The binder covered a mixed surface on a bacterial protein, probable N-acetyltransferase 14: a helical stretch with hydrophobic side chains among acidic ones, and a loop presenting a tyrosine, an aspartate and an isoleucine in a row.

Target sequence, possibly a single domain: MIIRLLNNNENPPMDLLLLADPSVDNVEEYLKRGECYVAEMNHQIVGVYVLLATRPKTMEVVNVAVAENYQGKGIGKLLVMHAVNTAKEKGFKTIEIGTGNSSISQLALYQKCGFRITGIDRDYFIRHYDIEIFENGIQCRDMIRLSQEL

Starting minibinder, 72 residues: MKKITEEEKREAKRIMRELAEEGEITLEIIREALAGASSAVRQLVGEGIAKYYQHHYQEGLKRFERQVDRYN

In silico complex, binder last:
Amino acid sequence: MIIRLLNNNENPPMDLLLLADPSVDNVEEYLKRGECYVAEMNHQIVGVYVLLATRPKTMEVVNVAVAENYQGKGIGKLLVMHAVNTAKEKGFKTIEIGTGNSSISQLALYQKCGFRITGIDRDYFIRHYDIEIFENGIQCRDMIRLSQEL
Amino acid sequence: MKKITEEEKREAKRIMRELAEEGEITLEIIREALAGASSAVRQLVGEGIAKYYQHHYQEGLKRFERQVDRYN
Repeated sequence: MIIRLLNNNENPPMDLLLLADPSVDNVEEYLKRGECYVAEMNHQIVGVYVLLATRPKTMEVVNVAVAENYQGKGIGKLLVMHAVNTAKEKGFKTIEIGTGNSSISQLALYQKCGFRITGIDRDYFIRHYDIEIFENGIQCRDMIRLSQEL
Repeated sequence: MKKITEEEKREAKRIMRELAEEGEITLEIIREALAGASSAVRQLVGEGIAKYYQHHYQEGLKRFERQVDRYN
């Protein structure tokens, strides 16, 4: 498996990006301003993450997803750790990530990767999305923010 | 919570049916299909592409349409 920057002439993996965030508008914005990395296995894109510098010396992982057929195999951890190392190599001092209150596996994964919860933006998904989002039988309502010092 | 109108539900279903005929769903195809659509329609379609439209387009489309009908 190889993790690499998406080439300028490649189509972004929209199905994966929308799996992490159903807002086409947000995804389009992230792709314009951020760096899109892909995990490739057997010449297929099986995972994605997007990095965006949001403040001086602060990088954010604004999108991360693994194709459903490839979930549960440790690819998500490899992607998140690759993002952490990439931000460190670029000289950033902080890396941030956010996830919904309903995203139990992501919360576990990010903490295993060295992230710590730093805050909660209650009703974030209610205010910023026009659809209801459900995961694990739980309505996604709150943005849980996590960070790691590099 | 904003209510999703019946017109928005119908439009989201129509767009997903149109996308079912595409061989590859690129950003450009999505942008064109969603031109002029409301924020709710754009998000319903985004969820549809990600969750319901993956391996078997016609079965995924049926599941998407059932989920859309459950709103409100």

All structures were computed, and changes in binding reflect how a structure prediction model scored each variant's interface, with nothing measured. Each variant was made from, and compared with, the best design so far, called the reference.

## Variant 1: glutamine 43 to tryptophan

Gln43, in the binder's third helix, lay against the target's Tyr129, Asp130 and Ile131 and hydrogen-bonded to the backbone of the latter two. Tryptophan scored about level with the reference and was not kept. It lost the hydrogen bonds but reached target Pro22 and Ile133, so added packing may have offset the loss.

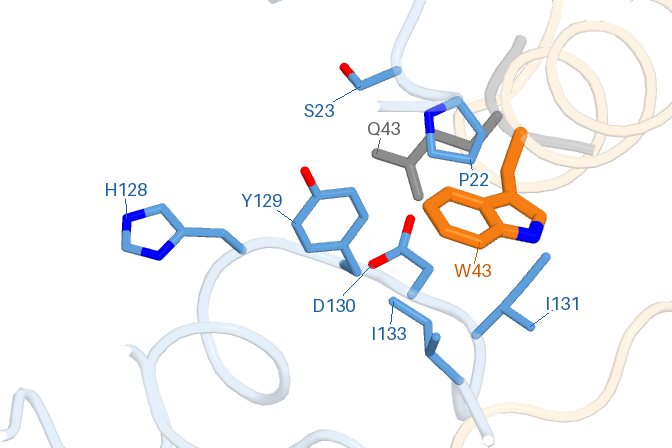
Glutamine 43 (gray, old) to tryptophan (orange, new), with target residues in blue, including Pro22, Tyr129 and Ile131. The close-ups each come from a single predicted structure, whose polar contacts are dashed; the text goes by what most predictions agree on, which may be fewer bonds.

## Variant 2: glutamine 43 to glutamate

The same loop-binding glutamine became its acidic counterpart. Predicted binding was essentially unchanged, and the reference stayed. Glu43 preserved the packing and backbone hydrogen bonds, and binder Arg42 settled against target Asp25, but the new charge sat near target Asp130, possibly cancelling any benefit.

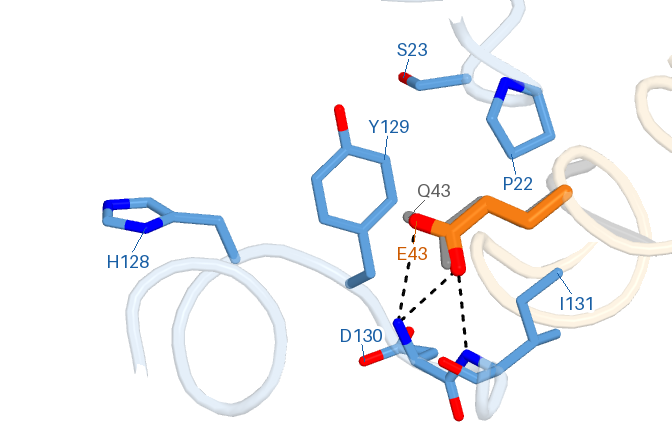
Glutamine 43 to glutamate, with target Tyr129, Asp130 and Ile131.

## Variant 3: alanine 40 to serine

Ala40, in the binder's third helix, only grazed target Asp130 and Ile131. Serine made no appreciable difference to the score and was dropped. It did hydrogen-bond to Asp130, but such a bond may do little more than replace one to water.

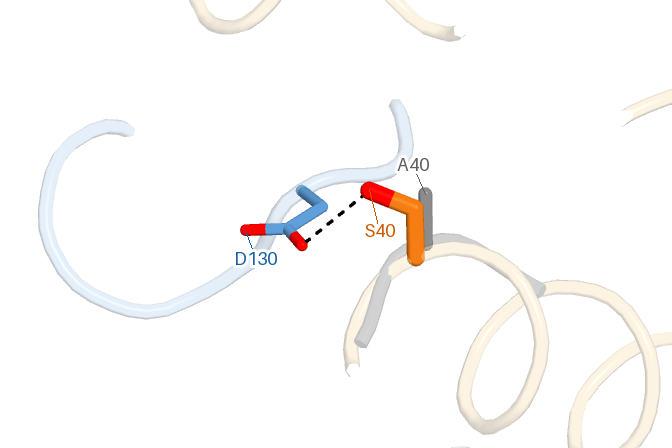
Alanine 40 to serine, beside target Asp130.

## Variant 4: glutamate 24 to aspartate

From a binder loop, Glu24 hydrogen-bonded to target Asn11. Aspartate scored on a par with the reference, which stood. The shorter side chain had no consistent target contact, suggesting that the bond was worth little.

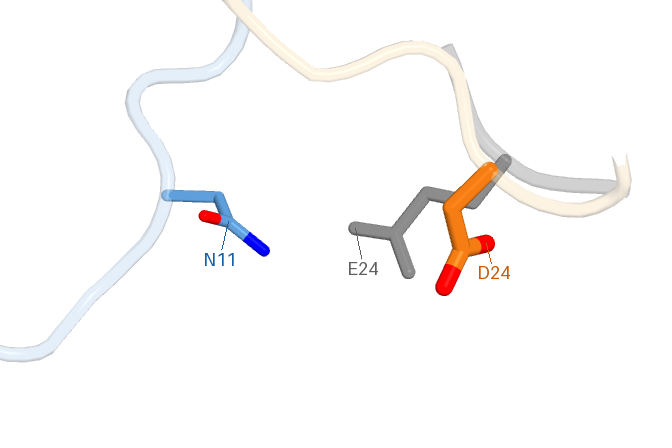
Glutamate 24 to aspartate, with target Asn11.

## Variant 5: leucine 34 to tyrosine

Leu34, in the binder's second helix, rested on target Val24. The mutation was predicted to impair binding. Tyrosine still met Val24 and added a hydrogen bond to target Asp25, so the contacts alone do not explain the drop; leucine may simply have fitted better.

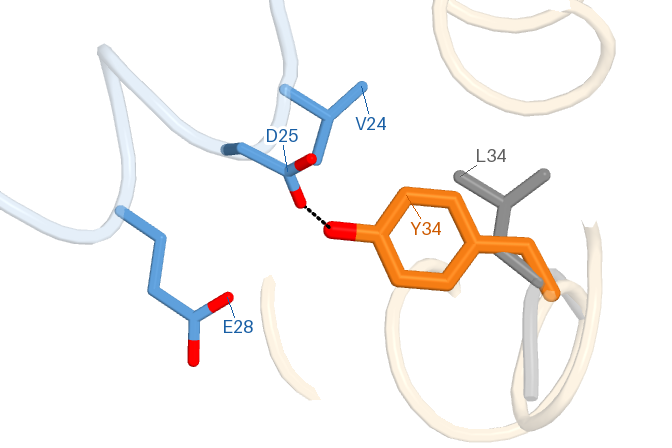
Leucine 34 to tyrosine, near target Val24, Asp25 and Glu28.

## Variant 6: alanine 50 to phenylalanine

Ala50, in the binder's third helix, nestled against target Leu18 and Leu19. Phenylalanine scored far below the reference. The ring contacted Leu19 but not Leu18, and was probably too bulky for the space despite its hydrophobic character.

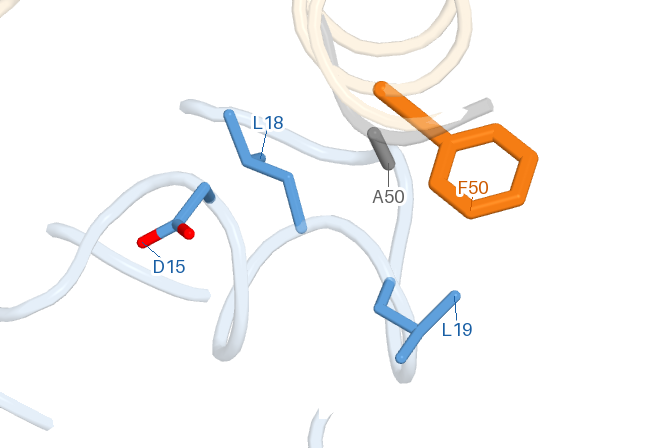
Alanine 50 to phenylalanine, with target Asp15, Leu18 and Leu19.

## Variant 7: arginine 31 to threonine

Arg31 formed a salt bridge from the binder's second helix to target Glu28. With threonine, the design scored below the reference. A hydrogen bond to Glu28 remained, but a short neutral side chain was apparently a poor substitute for the charge pair.

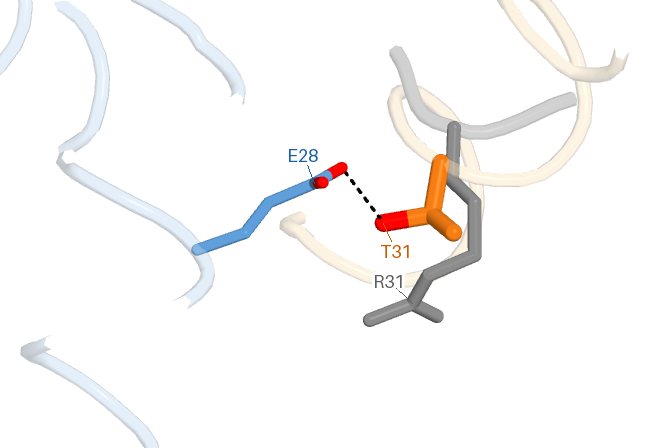
Arginine 31 to threonine, beside target Glu28.

## Variant 8: leucine 44 to arginine

The binder's Leu44, in the third helix, made hydrophobic contact with target Ile131. Arginine was predicted to impair binding. It only brushed Ile131, and binder Tyr71 lost its contact there too, which suggests that this isoleucine needed nonpolar neighbors.

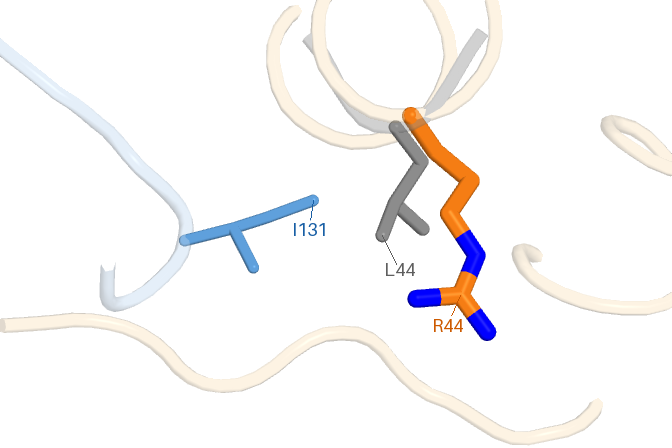
Leucine 44 to arginine, with target Ile131.

## Variant 9: alanine 50 to asparagine

This mutation put an amide where the binder's alanine met target Leu18 and Leu19. It was predicted to impair binding severely. The model could not place the binder reliably, so no new contacts could be read. Together with phenylalanine, the result pointed to a tight space, with polarity perhaps an extra cost.

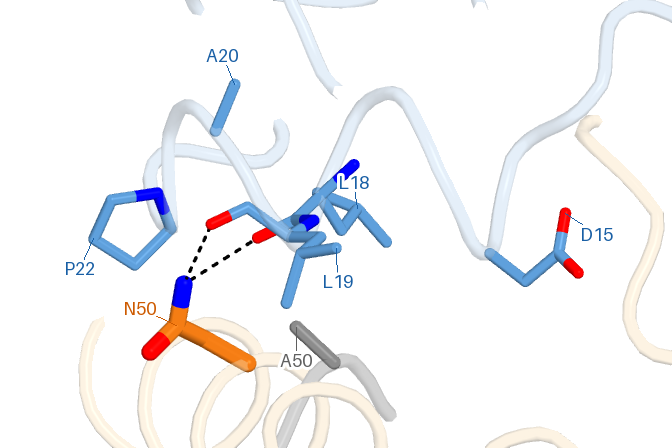
Alanine 50 to asparagine, with target residues including Leu18 and Leu19.

## Variant 10: glycine 46 to threonine

Gly46, in the binder's third helix, was just within reach of target Leu18, Pro22 and Val24. Threonine scored below the reference. It made fuller contact with all of them, but its branched side chain may have crowded a place where the helix approached the target closely.

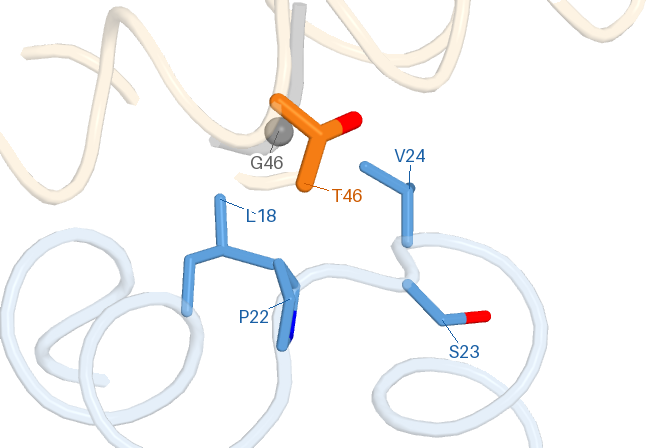
Glycine 46 to threonine, among target Leu18, Pro22, Ser23 and Val24.

## Variant 11: lysine 51 to leucine

Lys51, also in the binder's third helix, had no lasting contact with the target. Leucine was predicted to improve binding, and this variant became the reference. Leu51 had no lasting contact either; elsewhere, binder Arg42 gained packing against target Asp25, while binder Ala50 lost target Leu19. These shifts do not clearly explain the gain, which may have been indirect.

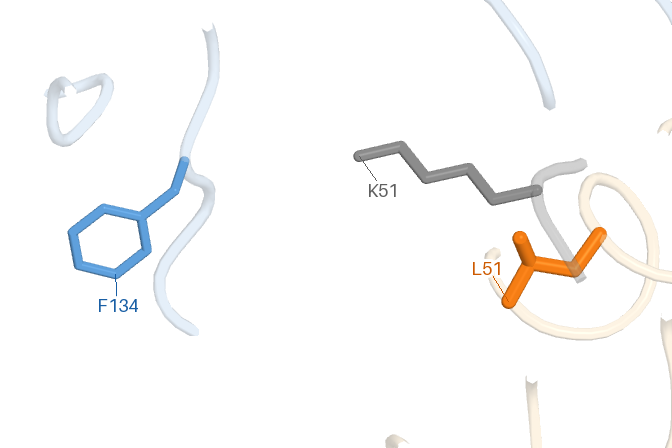
Lysine 51 to leucine, with target Phe134.

## Variant 12: glutamine 43 to glutamate, with Leu51

In the new reference, binder Gln43 lay against target Tyr129 and Ile131 and still bonded to the backbone of Asp130 and Ile131. Glutamate scored above the reference and was carried forward with Leu51.

It retained those bonds and added packing against Asp130. Binder Glu47 gained contact with Ile131 while binder Met1 lost it, binder Ala50 recovered target Leu19, and binder Tyr71 hydrogen-bonded to the backbone of target Glu132. The same mutation had been neutral with Lys51, so its value depended on the background, perhaps through a small change in how the helix sat.

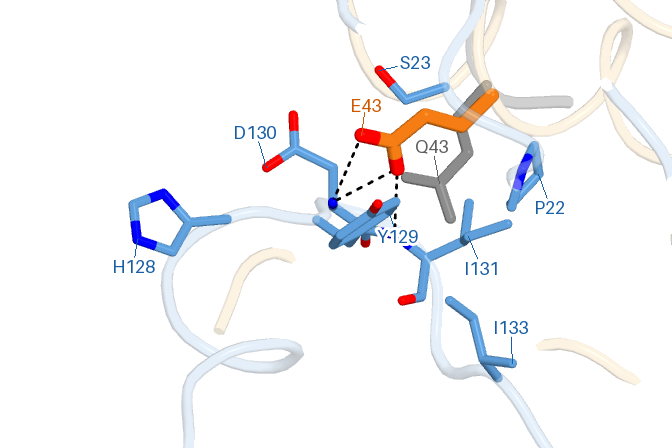
Glutamine 43 to glutamate, near target Tyr129, Asp130, Ile131 and Ile133.

## Variant 13: glutamate 47 to isoleucine

Glu47, one helical turn from binder position 43, leaned on target Pro22 and Ile131. The change to isoleucine was predicted to improve binding, and it joined Leu51 and Glu43 in the reference. Ile47 touched the same partners, and binder Ser39 gained packing against target Asp130. A hydrocarbon side chain probably suited proline and isoleucine better than a carboxylate, which is costly to shield from water.

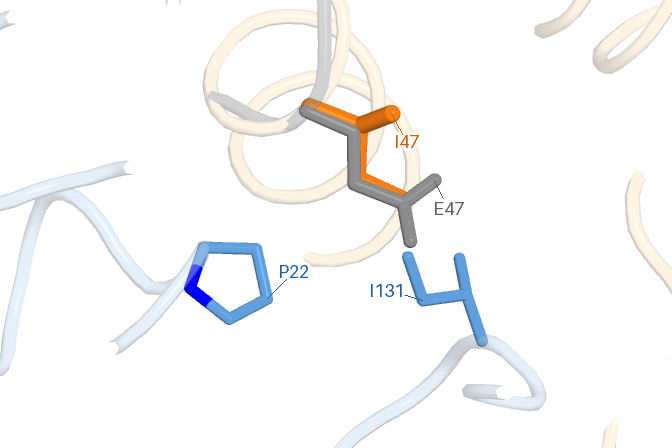
Glutamate 47 to isoleucine, with target Pro22 and Ile131.

## Variant 14: glutamate 43 to tyrosine

Binder Glu43 contacted target Tyr129, Asp130 and Ile131 and hydrogen-bonded to that loop's backbone. Tyrosine scored far below the reference. Like tryptophan earlier, it traded those bonds for contact with target Pro22 and Ile133. Here, though, binder Leu44 and Ile47 also lost Ile131, and binder Ser39 lost its packing with Asp130. Disturbing these neighbors may be why this ring was costly when tryptophan, in the starting background, was tolerated.

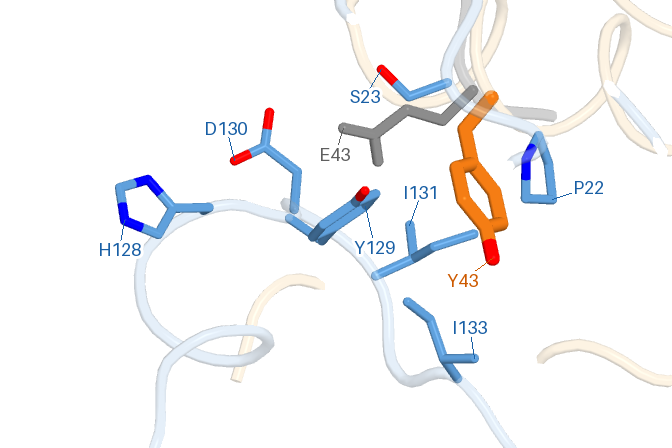
Glutamate 43 to tyrosine, with target Pro22, Tyr129, Ile131 and Ile133.

## Variant 15: lysine 2 to isoleucine

Lys2, in the binder's N-terminal loop, lay against target Asp130 and formed a salt bridge with it. Isoleucine left predicted binding about where it was and was not adopted. It made no steady contact, and binder Met1 lost target Glu132, so these terminal interactions seemed dispensable.

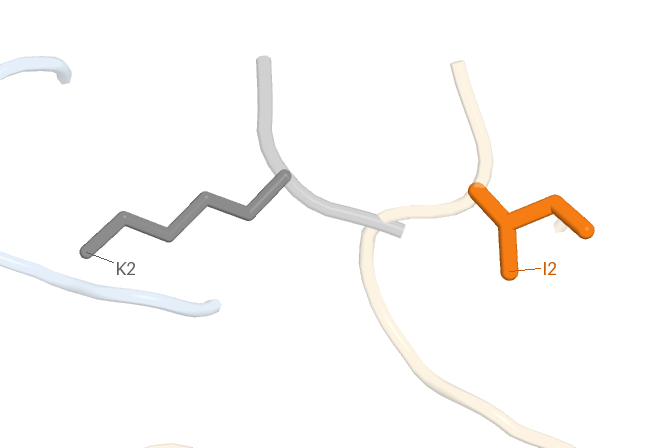
Lysine 2 to isoleucine, with the old binder overlaid on the new pose and no target residue near enough to draw.

## Variant 16: leucine 27 to glutamate

Leu27, in the binder's second helix, sat against target Met14 and Glu28. Glutamate was predicted to impair binding greatly. It kept both neighbors but brought a negative charge close to Glu28, and the salt bridges from binder Arg31 to Glu28 and binder Lys2 to target Asp130 disappeared. Repulsion was a likely cause, along with a poorer match to the methionine.

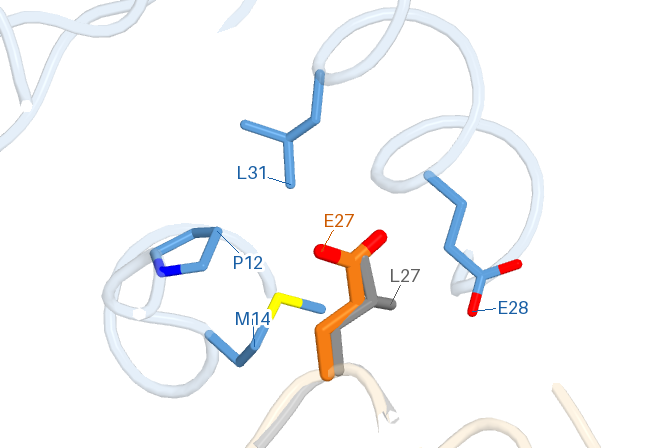
Leucine 27 to glutamate, near target Met14 and Glu28.

## Variant 17: glutamate 24 to leucine

Leucine replaced the binder glutamate that hydrogen-bonded to target Asn11. The variant roughly tied with the reference, which was retained. Leu24 rested against Asn11 without the bond, again suggesting a tolerant position.

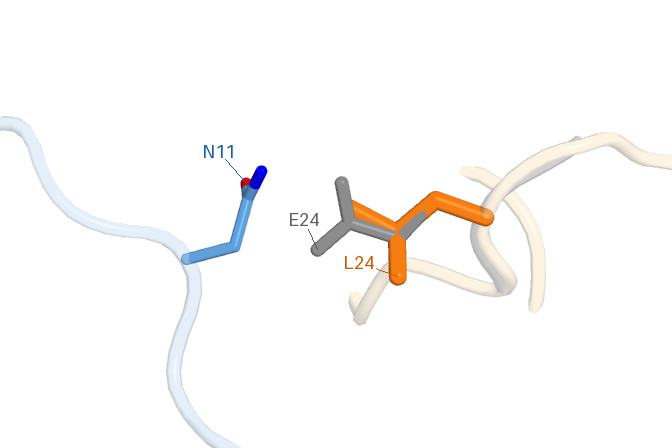
Glutamate 24 to leucine, beside target Asn11.

## Variant 18: isoleucine 4 to arginine

Ile4, in the binder's N-terminal loop, touched target Ile131. Arginine scored far below the reference. It contacted target Asp130 and Ile131 and bonded to the Asp130 backbone, but binder Met1 and Tyr71 lost their packing with target Glu132, as did binder Ser39 with Asp130. As at position 44, a long charged side chain beside Ile131 appeared to unsettle the surrounding contacts.

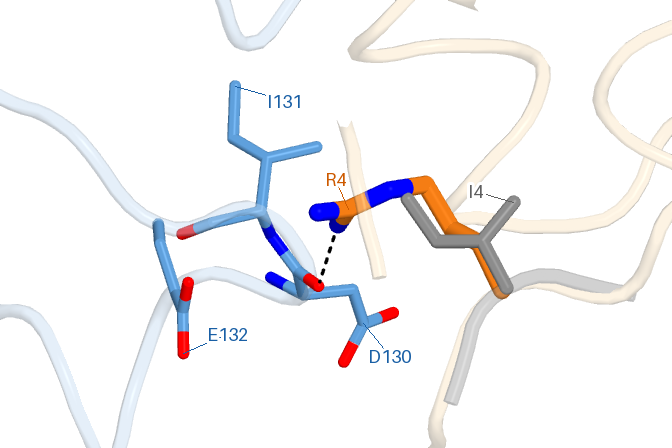
Isoleucine 4 to arginine, with target Asp130, Ile131 and Glu132.

## The final design and what the predictions favored

The best design was variant 13, which scored far above the start. It combined lysine 51 to leucine, glutamine 43 to glutamate and glutamate 47 to isoleucine.

Final sequence: MKKITEEEKREAKRIMRELAEEGEITLEIIREALAGASSAVRELVGIGIALYYQHHYQEGLKRFERQVDRYN

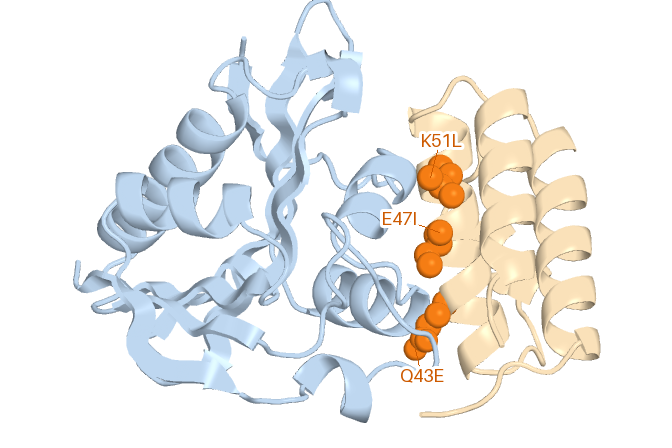
The final complex, with the target pale blue, the binder pale orange and side chains that differ from the start as orange spheres.

The predictions favored hydrophobic side chains around target Ile131, supplied by binder Ile4, Leu44 and Ile47, the last also covering target Pro22. At binder position 43 they favored a side chain that bonded to the target loop's backbone, with glutamate preferred once Leu51 was present. On the target's helical stretch, they favored binder leucines at 27 and 34, arginine at 31 to pair with target Glu28, and very small residues at 46 and 50, near target Leu18. Binder positions 2 and 24 tolerated the changes tried.

The mutations to avoid in the binder were larger side chains at 46 or 50, arginine at 4 or 44, an acid at 27, loss of the charge at 31, and tyrosine at 34 or 43. An added hydrogen bond or contact was not enough by itself to improve predicted binding.